# Substitutions in a minibinder against 5-hydroxyisourate hydrolase

Target, 5-hydroxyisourate hydrolase from Saccharomycetales: MVDPITCHILDTTLGKPASNVIVQLYHVSDTSETAKIQQFAISRTDNDGRIKNWTFDQNNADNEKYGIQGNQWVKLVPGVYKIKFLTGKYFINQNNNRTFFPYVEIIFQVDDPDEHYHIPLLLSNHSYTTYRGS

Starting binder: SESDKKVLERMFERRYEILGEEEFKKLYEEILEDSSSNPDDDEIFYFNVEGTYYEVANRDYLNEMRKILKRN

The two are predicted to dock like this:
Amino acid sequence: MVDPITCHILDTTLGKPASNVIVQLYHVSDTSETAKIQQFAISRTDNDGRIKNWTFDQNNADNEKYGIQGNQWVKLVPGVYKIKFLTGKYFINQNNNRTFFPYVEIIFQVDDPDEHYHIPLLLSNHSYTTYRGS
Amino acid sequence: SESDKKVLERMFERRYEILGEEEFKKLYEEILEDSSSNPDDDEIFYFNVEGTYYEVANRDYLNEMRKILKRN
Repeated sequence: MVDPITCHILDTTLGKPASNVIVQLYHVSDTSETAKIQQFAISRTDNDGRIKNWTFDQNNADNEKYGIQGNQWVKLVPGVYKIKFLTGKYFINQNNNRTFFPYVEIIFQVDDPDEHYHIPLLLSNHSYTTYRGS
Repeated sequence: SESDKKVLERMFERRYEILGEEEFKKLYEEILEDSSSNPDDDEIFYFNVEGTYYEVANRDYLNEMRKILKRN
């Protein structure tokens, strides 16, 4: 079963998938200036630049509220999410290259919990592109 | 906007210079595959170049890549 939120990272400088990128996922309580932002999942891209599954913090008391039971994401809860890509570490590991983006964060809205949400990141040292993928 | 499209053109021209035709075409095909969540061409692509945020429609993003490929 595919998790309800996925991503795919392409290195547009090299023209190939961005492998071994650490990706973190957060709940965002609302869109105000005082929103609480709490990490609940982490993953790492594979050789195709995609994640296979998320790893969830077993000690997070809010897991069940957000549809996570044990190690499984059983239900997507509508709300605001943030996905964070550790792009700086990627470029350092790649060739000790400089990047304008030590990390990239994308905040998005989940309205329909029955849909799949795919977040592509087209990444170079000085630019990125994102959109809602499929 | 027209100015956002201009930035996009420059971005892709530089990408093509770095990658060459074969790798740029492969990149185009990967993006096309990932971007086919239906729509139609109204979906917005958001891109950031050196800290400045820009937007173009899906169709314009892909069309700029096609223009550079000149229809292999």

All structures and changes in binding described here were computed, not measured.

## L19I+E50L

In the starting binder, which was the first reference, L19 in helix 1 lay against target L14 and G15. Loop residue E50 rested on target H126 and shared a backbone hydrogen bond with it. Predicted affinity declined from the reference. The variant could not be placed reliably on the target, so neither substitution could be singled out.

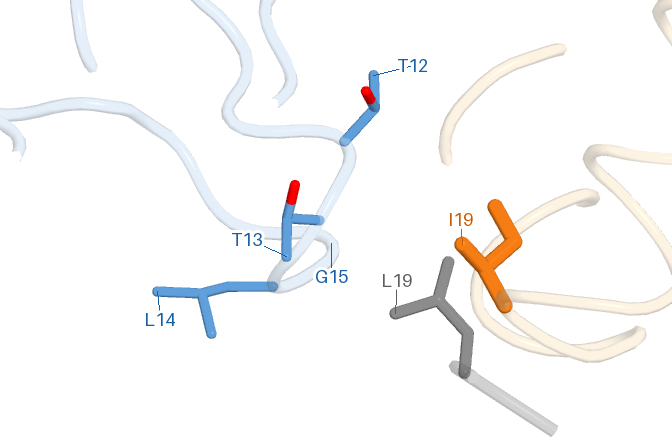
L19I beside target T12, T13, L14 and G15, with the old side chain gray, the new one orange and target residues blue. Throughout, dashed lines are the polar contacts of just the one model drawn; some don't hold up in repeat predictions, and the text doesn't count them.

## M11F+D34N

Binder M11 only grazed target S127 and T129. D34, in helix 2, hydrogen-bonded to target H8, formed a salt bridge with R50 and paired its backbone with S134. Modelled binding deteriorated, and no dependable complex emerged. Asparagine lacks the charge for a salt bridge, a plausible cause, although the bulky phenylalanine may also have interfered.

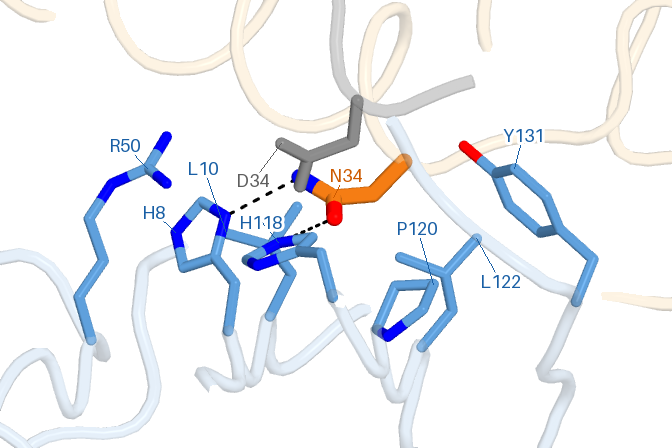
D34N among target H8, R50, H118 and P120.

## L19Q+D34Y+E50Q

These substitutions changed the binder residues facing target L14 and G15 (L19), H8, R50 and S134 (D34), and H126 (E50). The model indicated a much weaker interface, with the binder's position unresolved. A large, uncharged ring probably suited the D34 site poorly, but its effect could not be separated from that of the glutamines.

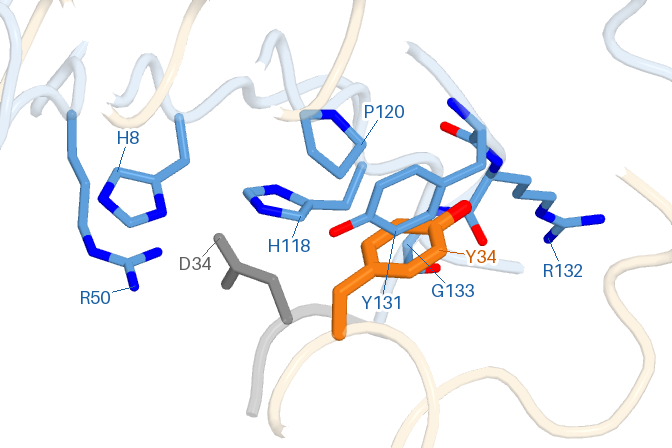
D34Y near target H8, R50 and H118, with the variant superimposed on the reference pose.

## I18Q+E30L+Y46H

Binder I18 brushed target T13, E30 lay against target L10, and Y46 in strand 1 paired its backbone with target T130. Predicted affinity improved, and this variant became the reference.

Q18 had no persistent contact, H46 kept the backbone bond, and L30 still met target L10. Binder L27 also reached target G15. Placing a leucine instead of a carboxylate against a hydrophobic side chain may have helped, though the substitutions were not tested separately.

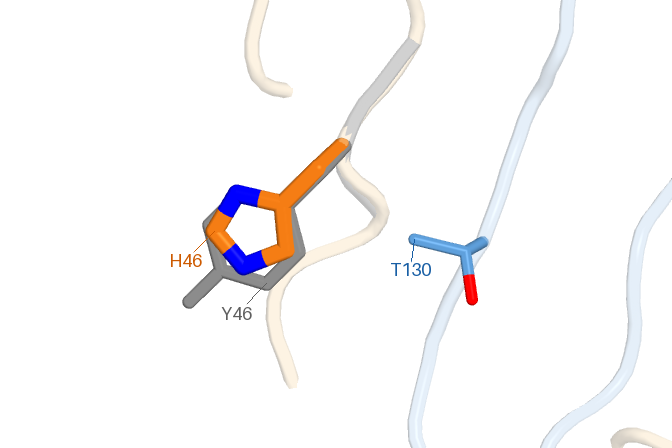
Y46H beside target T130.

## R15Q+I44P

Binder R15 lay against target T12 and hydrogen-bonded to its backbone, while I44 skimmed target T130 and Y131. Computed binding improved, and both substitutions were carried forward.

Q15 hydrogen-bonded to target T12, and P44 remained peripheral. Binder I31 gained a backbone hydrogen bond to target Y131, while L27 lost target G15 and V49 lost target S127. A shorter, neutral side chain was evidently enough at T12, but these mixed changes did not clearly explain the gain.

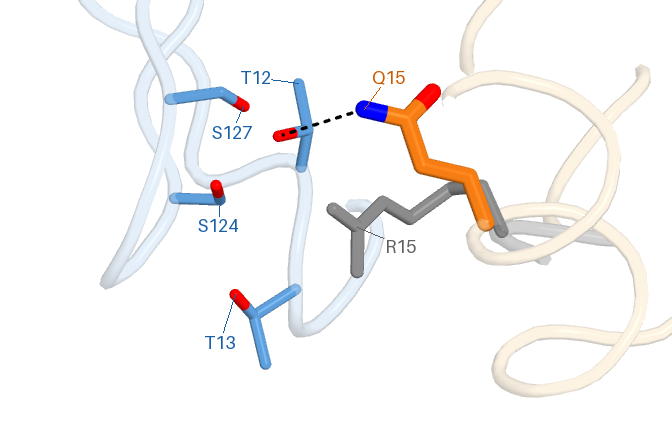
R15Q near target T12, T13, S124 and S127.

## I31L+D34L+F47I

Binder I31 contacted target L122 and Y131, and F47 covered target T129. In this reference, D34 hydrogen-bonded to target H8, H118 and S134, lay against P120 and kept its salt bridge with R50. The model predicted a greatly weakened interface.

L31 and I47 still met the same target residues, but L34 lost the whole polar network and merely brushed Y131. Binder L27 and L30 both lost target L10, and Y53 lost its hydrogen bond to target Y128. Without the carboxylate, helix 2 seemed to have lost its anchor.

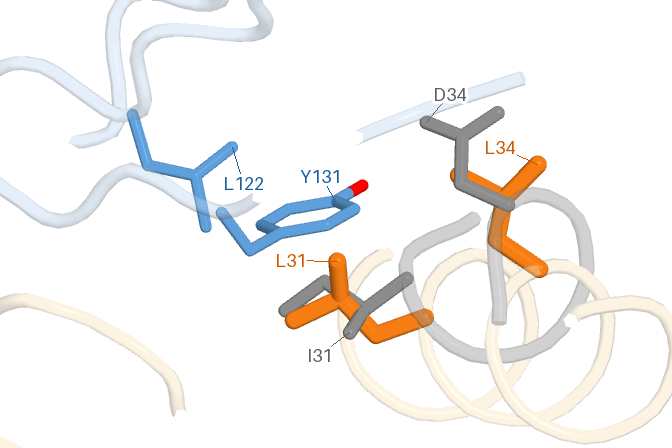
D34L and I31L near target L122 and Y131, with the reference binder superimposed on the variant's pose.

## E33I+Y61F

Binder E33 had only glancing contact with target R50 and S134. Y61, in helix 3, lay against target L122 and T129 and hydrogen-bonded to T129. Predicted affinity fell far below the reference.

I33 remained marginal, and F61 kept the packing but lacked the hydroxyl for the hydrogen bond. That bond was the most visible loss, although removing a negative charge near target R50 could also have mattered.

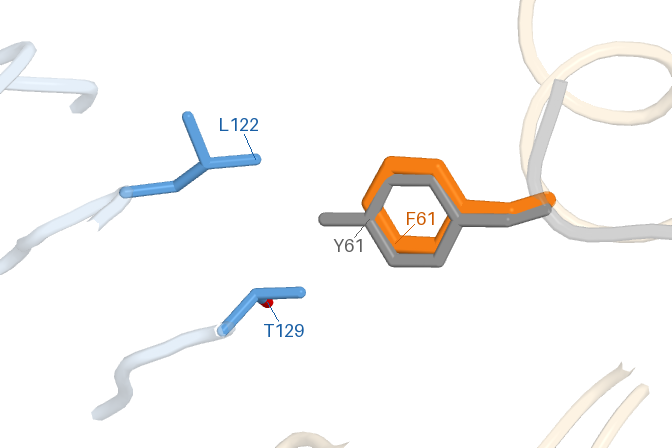
Y61F beside target L122 and T129.

## N48P+E50D

Binder N48 lay against target F101 and Y128 and shared a backbone hydrogen bond with Y128, while E50 paired with target H126. Modelled binding deteriorated sharply, and no trustworthy arrangement was found. Proline has no backbone amide hydrogen and fits poorly within a strand, so it probably disrupted the pairing. The contribution of E50D remained unknown.

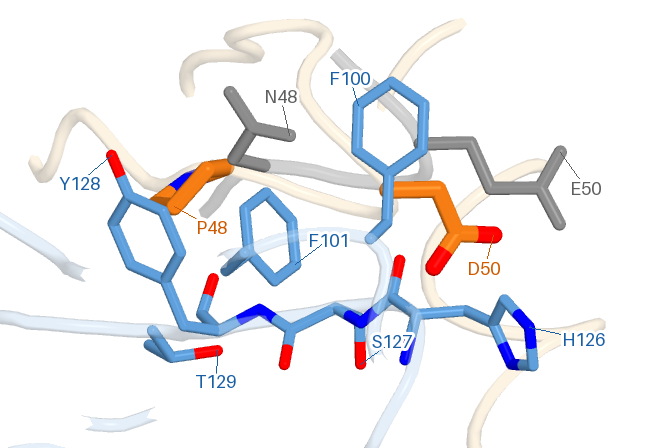
N48P and E50D near target F101, H126 and Y128, with the variant superimposed on the reference pose.

## E23K+L27I

In helix 2, binder E23 grazed target G15, and L27 lay against target L10 and T12. The model indicated a stronger interface, and the variant became the reference.

K23 made only light contact with target L14 and G15. I27 kept L10 and exchanged T12 for G15, while binder L19 picked up T12. The branched isoleucine may have let both helices settle better around this target loop, though the charge reversal could have contributed.

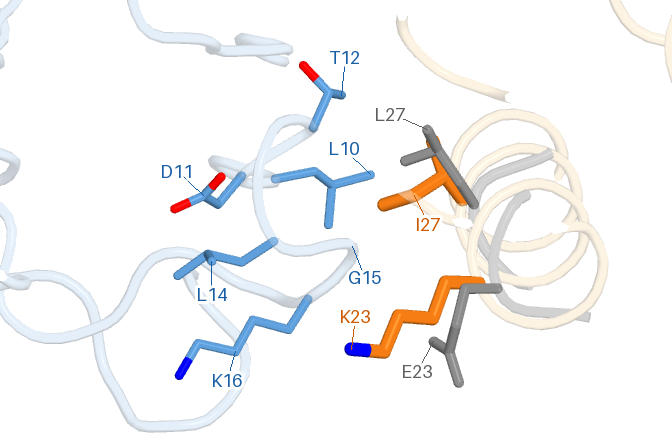
L27I and E23K near target L10, T12, L14 and G15.

## L19I+D34E+E50L

Binder L19 now spanned target T12, L14 and G15. D34 held its network around target H8, R50 and H118, and E50 paired with target H126. Predicted affinity declined, leaving the reference in place.

I19 lost T12. E34 kept the salt bridge and histidine hydrogen bonds but lost its packing against target H8, H118 and P120. L50 kept its backbone bond and added target F100. Binder I31 and S35 lost backbone hydrogen bonds to target Y131 and S134, respectively, suggesting that the longer glutamate preserved the charge at some cost in fit.

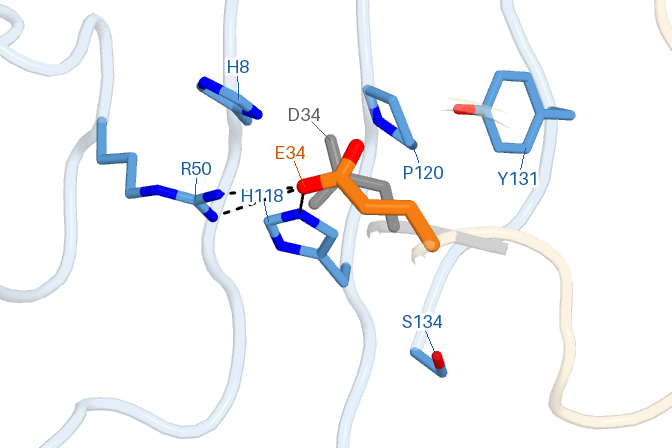
D34E among target H8, R50, H118, P120 and S134.

## D34H+E50L

The substitutions replaced the binder's salt-bridge partner for target R50 (D34) and its contact with target H126 (E50). Computed binding deteriorated greatly.

H34 retained only a backbone hydrogen bond to target S134, and L50 touched target F100 but lost H126. Binder Q15 and L19 also lost target T12. A bulkier ring with no negative charge probably could not stand in for aspartate, and the disturbance appeared to spread.

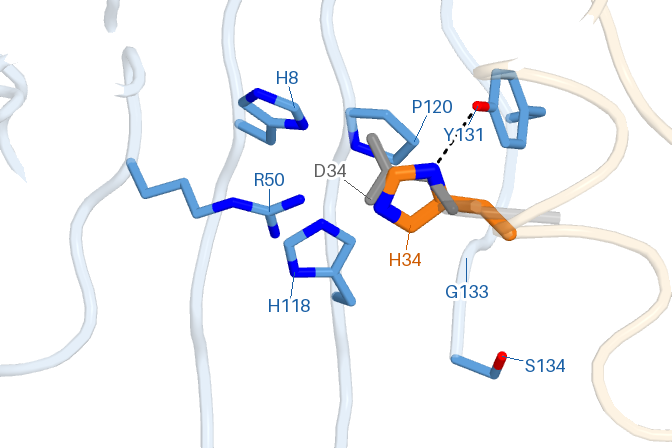
D34H near target H8, R50, H118 and S134.

## M11L+P44R+Y53F

Binder M11 skimmed target S127 and T129, P44 skimmed target T130 and Y131, and Y53 in strand 2 hydrogen-bonded to target Y128. The model left the interface about as strong as before, and the reference was retained.

L11 and R44 stayed marginal, while F53 lost the hydrogen bond and only brushed Y128. Unless the effects cancelled, these positions were tolerant and this tyrosine hydroxyl was dispensable.

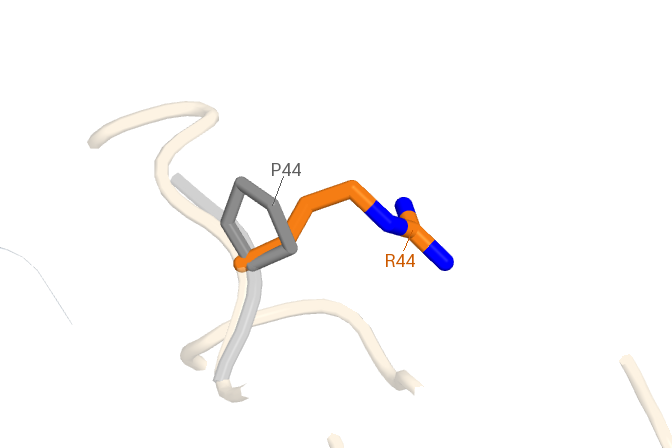
P44R, with no target residue close enough to be drawn.

## L30E+D34H

Binder L30 lay against target L10, one helical turn from D34 and its network around target H8, R50 and H118. Predicted affinity dropped steeply, with no reliable placement of the binder. The starting design had accommodated glutamate at position 30, so D34H was the likelier main cause.

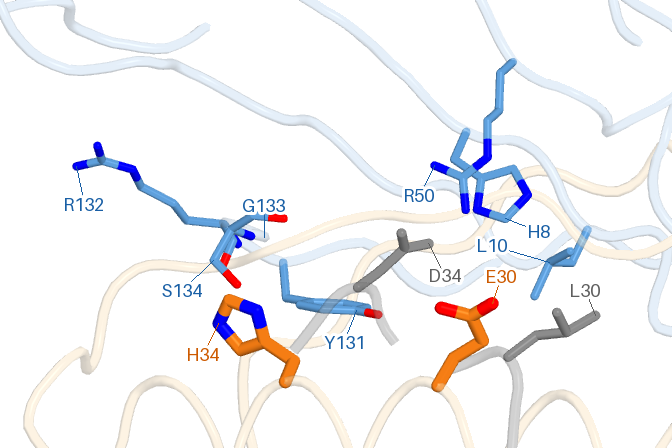
D34H and L30E near target H8, L10 and R50, with the variant superimposed on the reference pose.

## L19I+D34H

Binder L19 covered target T12, L14 and G15, while D34 engaged target H8, R50, H118, P120 and S134. Modelled binding deteriorated severely, and the geometry of the complex was uncertain. Both sites may have suffered, although the earlier D34H variants had fared similarly without L19I.

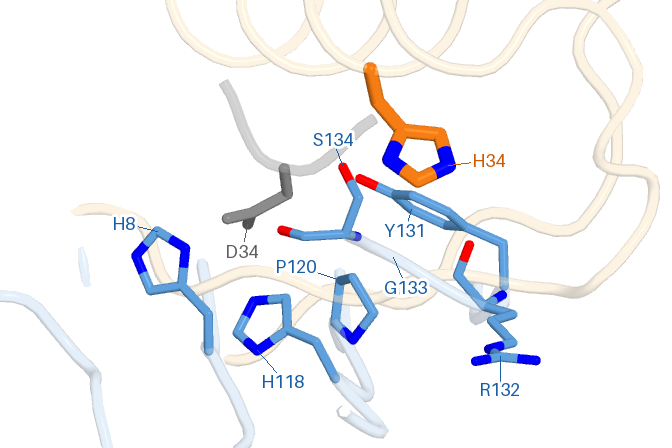
D34H near target H8, H118 and P120, with the variant superimposed on the reference pose.

## E29D+D34H

Binder E29 had no lasting contact with the target, whereas D34 bridged target R50 and the neighbouring histidines. The model predicted a far weaker interface and gave no credible docking. Because E29D was a conservative substitution away from the contacts, this pointed most directly to the loss of aspartate at position 34.

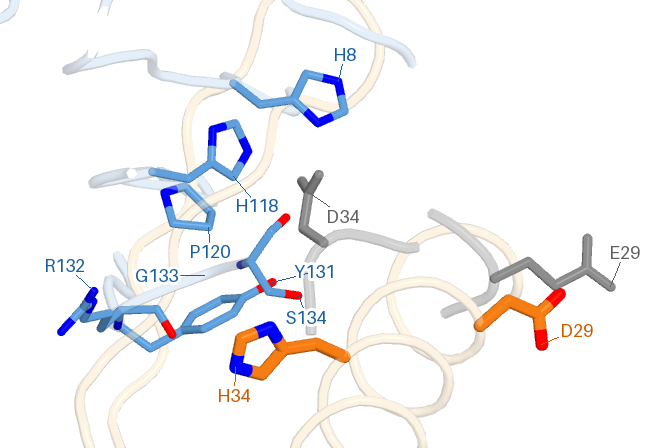
D34H near target H8, H118 and S134, with the variant superimposed on the reference pose.

## L19I+E64V

Binder L19 rested on target T12, L14 and G15, and E64 in helix 3 did not steadily touch the target. Predicted affinity declined from the reference.

I19 again lost T12, and V64 made no contact. New interactions, including a hydrogen bond from binder Q18 to the backbone of target T13, did not compensate. Isoleucine branches closer to the backbone and probably fitted this loop less well than leucine, though valine might also have destabilized helix 3.

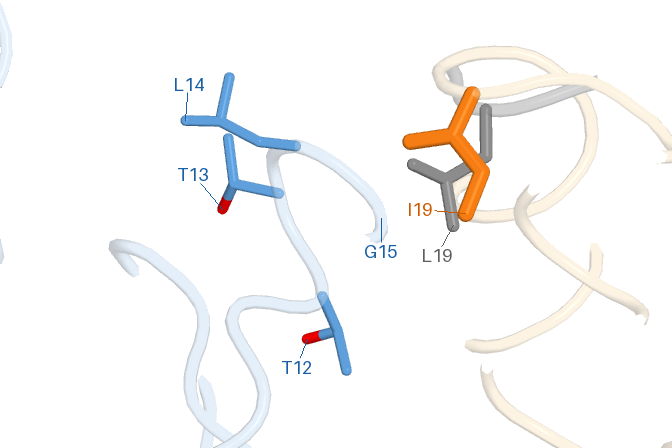
L19I beside target T12, T13, L14 and G15.

## L19I+F45V

Binder L19 contacted target T12, L14 and G15, while F45 in strand 1 covered target T129 and Y131. Computed binding deteriorated by a wide margin.

I19 touched only target T13, and V45 kept Y131 but lost T129. Binder I31 lost its backbone bond to Y131, and D34 its packing against target H118 and P120. The larger decline than with L19I+E64V suggested that the phenyl ring filled space that valine could not.

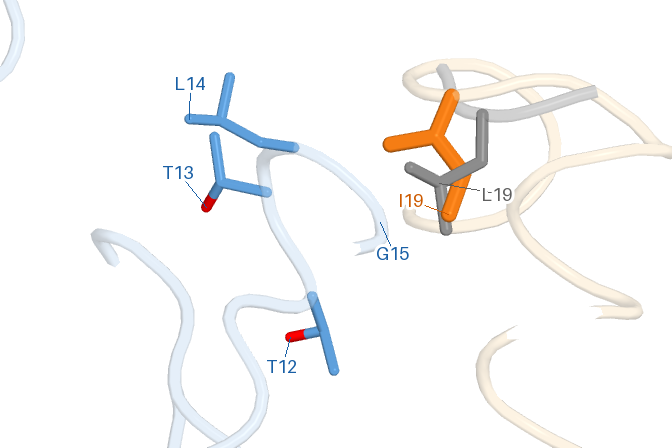
L19I near target T12, T13, L14 and G15.

## D34Q+S36L

Binder D34 was bonded to target H8, R50, H118 and S134, while loop residue S36 only grazed S134. The model indicated a much weaker interface, without a well-defined binding mode. Glutamine is both longer than aspartate and uncharged, so it plausibly lost fit and salt bridge together. An effect of S36L could not be excluded.

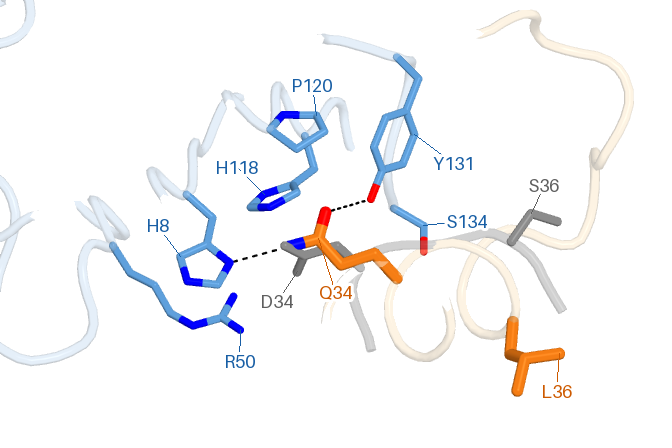
D34Q and S36L near target H8, R50, H118 and S134.

## The resulting design

The best design was the reference established by E23K+L27I, carrying R15Q+I18Q+E23K+L27I+E30L+I44P+Y46H relative to the start. Its predicted binding was far better than that of the starting binder, and its interface was modelled with confidence.

Final binder: SESDKKVLERMFERQYEQLGEEKFKKIYELILEDSSSNPDDDEPFHFNVEGTYYEVANRDYLNEMRKILKRN

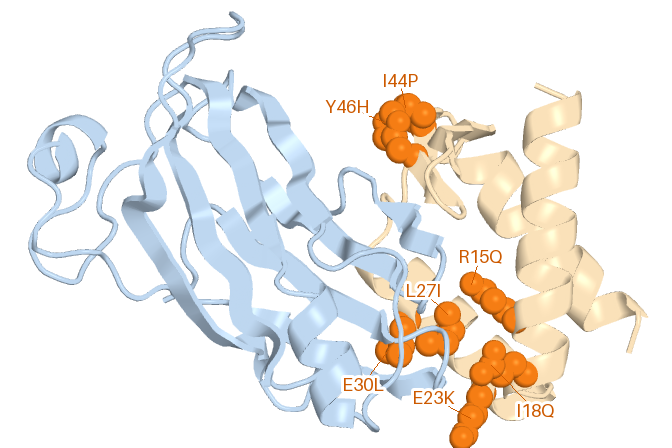
The final complex, with the target pale blue, the binder pale orange and side chains that differ from the start as orange spheres.

## What the predictions favor

The predictions most consistently favored a short, negatively charged aspartate at binder position 34, set among target H8, R50, H118, P120 and S134. Every variant replacing it fared worse, even with glutamate, although each also carried other substitutions.

They also favored an unbroken pairing of binder H46, N48 and E50 with the backbone of target T130, Y128 and H126, with proline avoided at position 48. Beside that strand, the preferred design kept aromatic F45 and F47 over target T129, and a tyrosine at position 61 whose hydroxyl could bond to it.

On the helices, the favored arrangement placed hydrophobic I27 and L30 against target L10, I31 against target L122, and polar Q15 at target T12. Leucine at position 19, covering target T12, L14 and G15, was preferred to isoleucine or glutamine. Binder positions 11, 44 and 53 appeared to leave the most room for variation.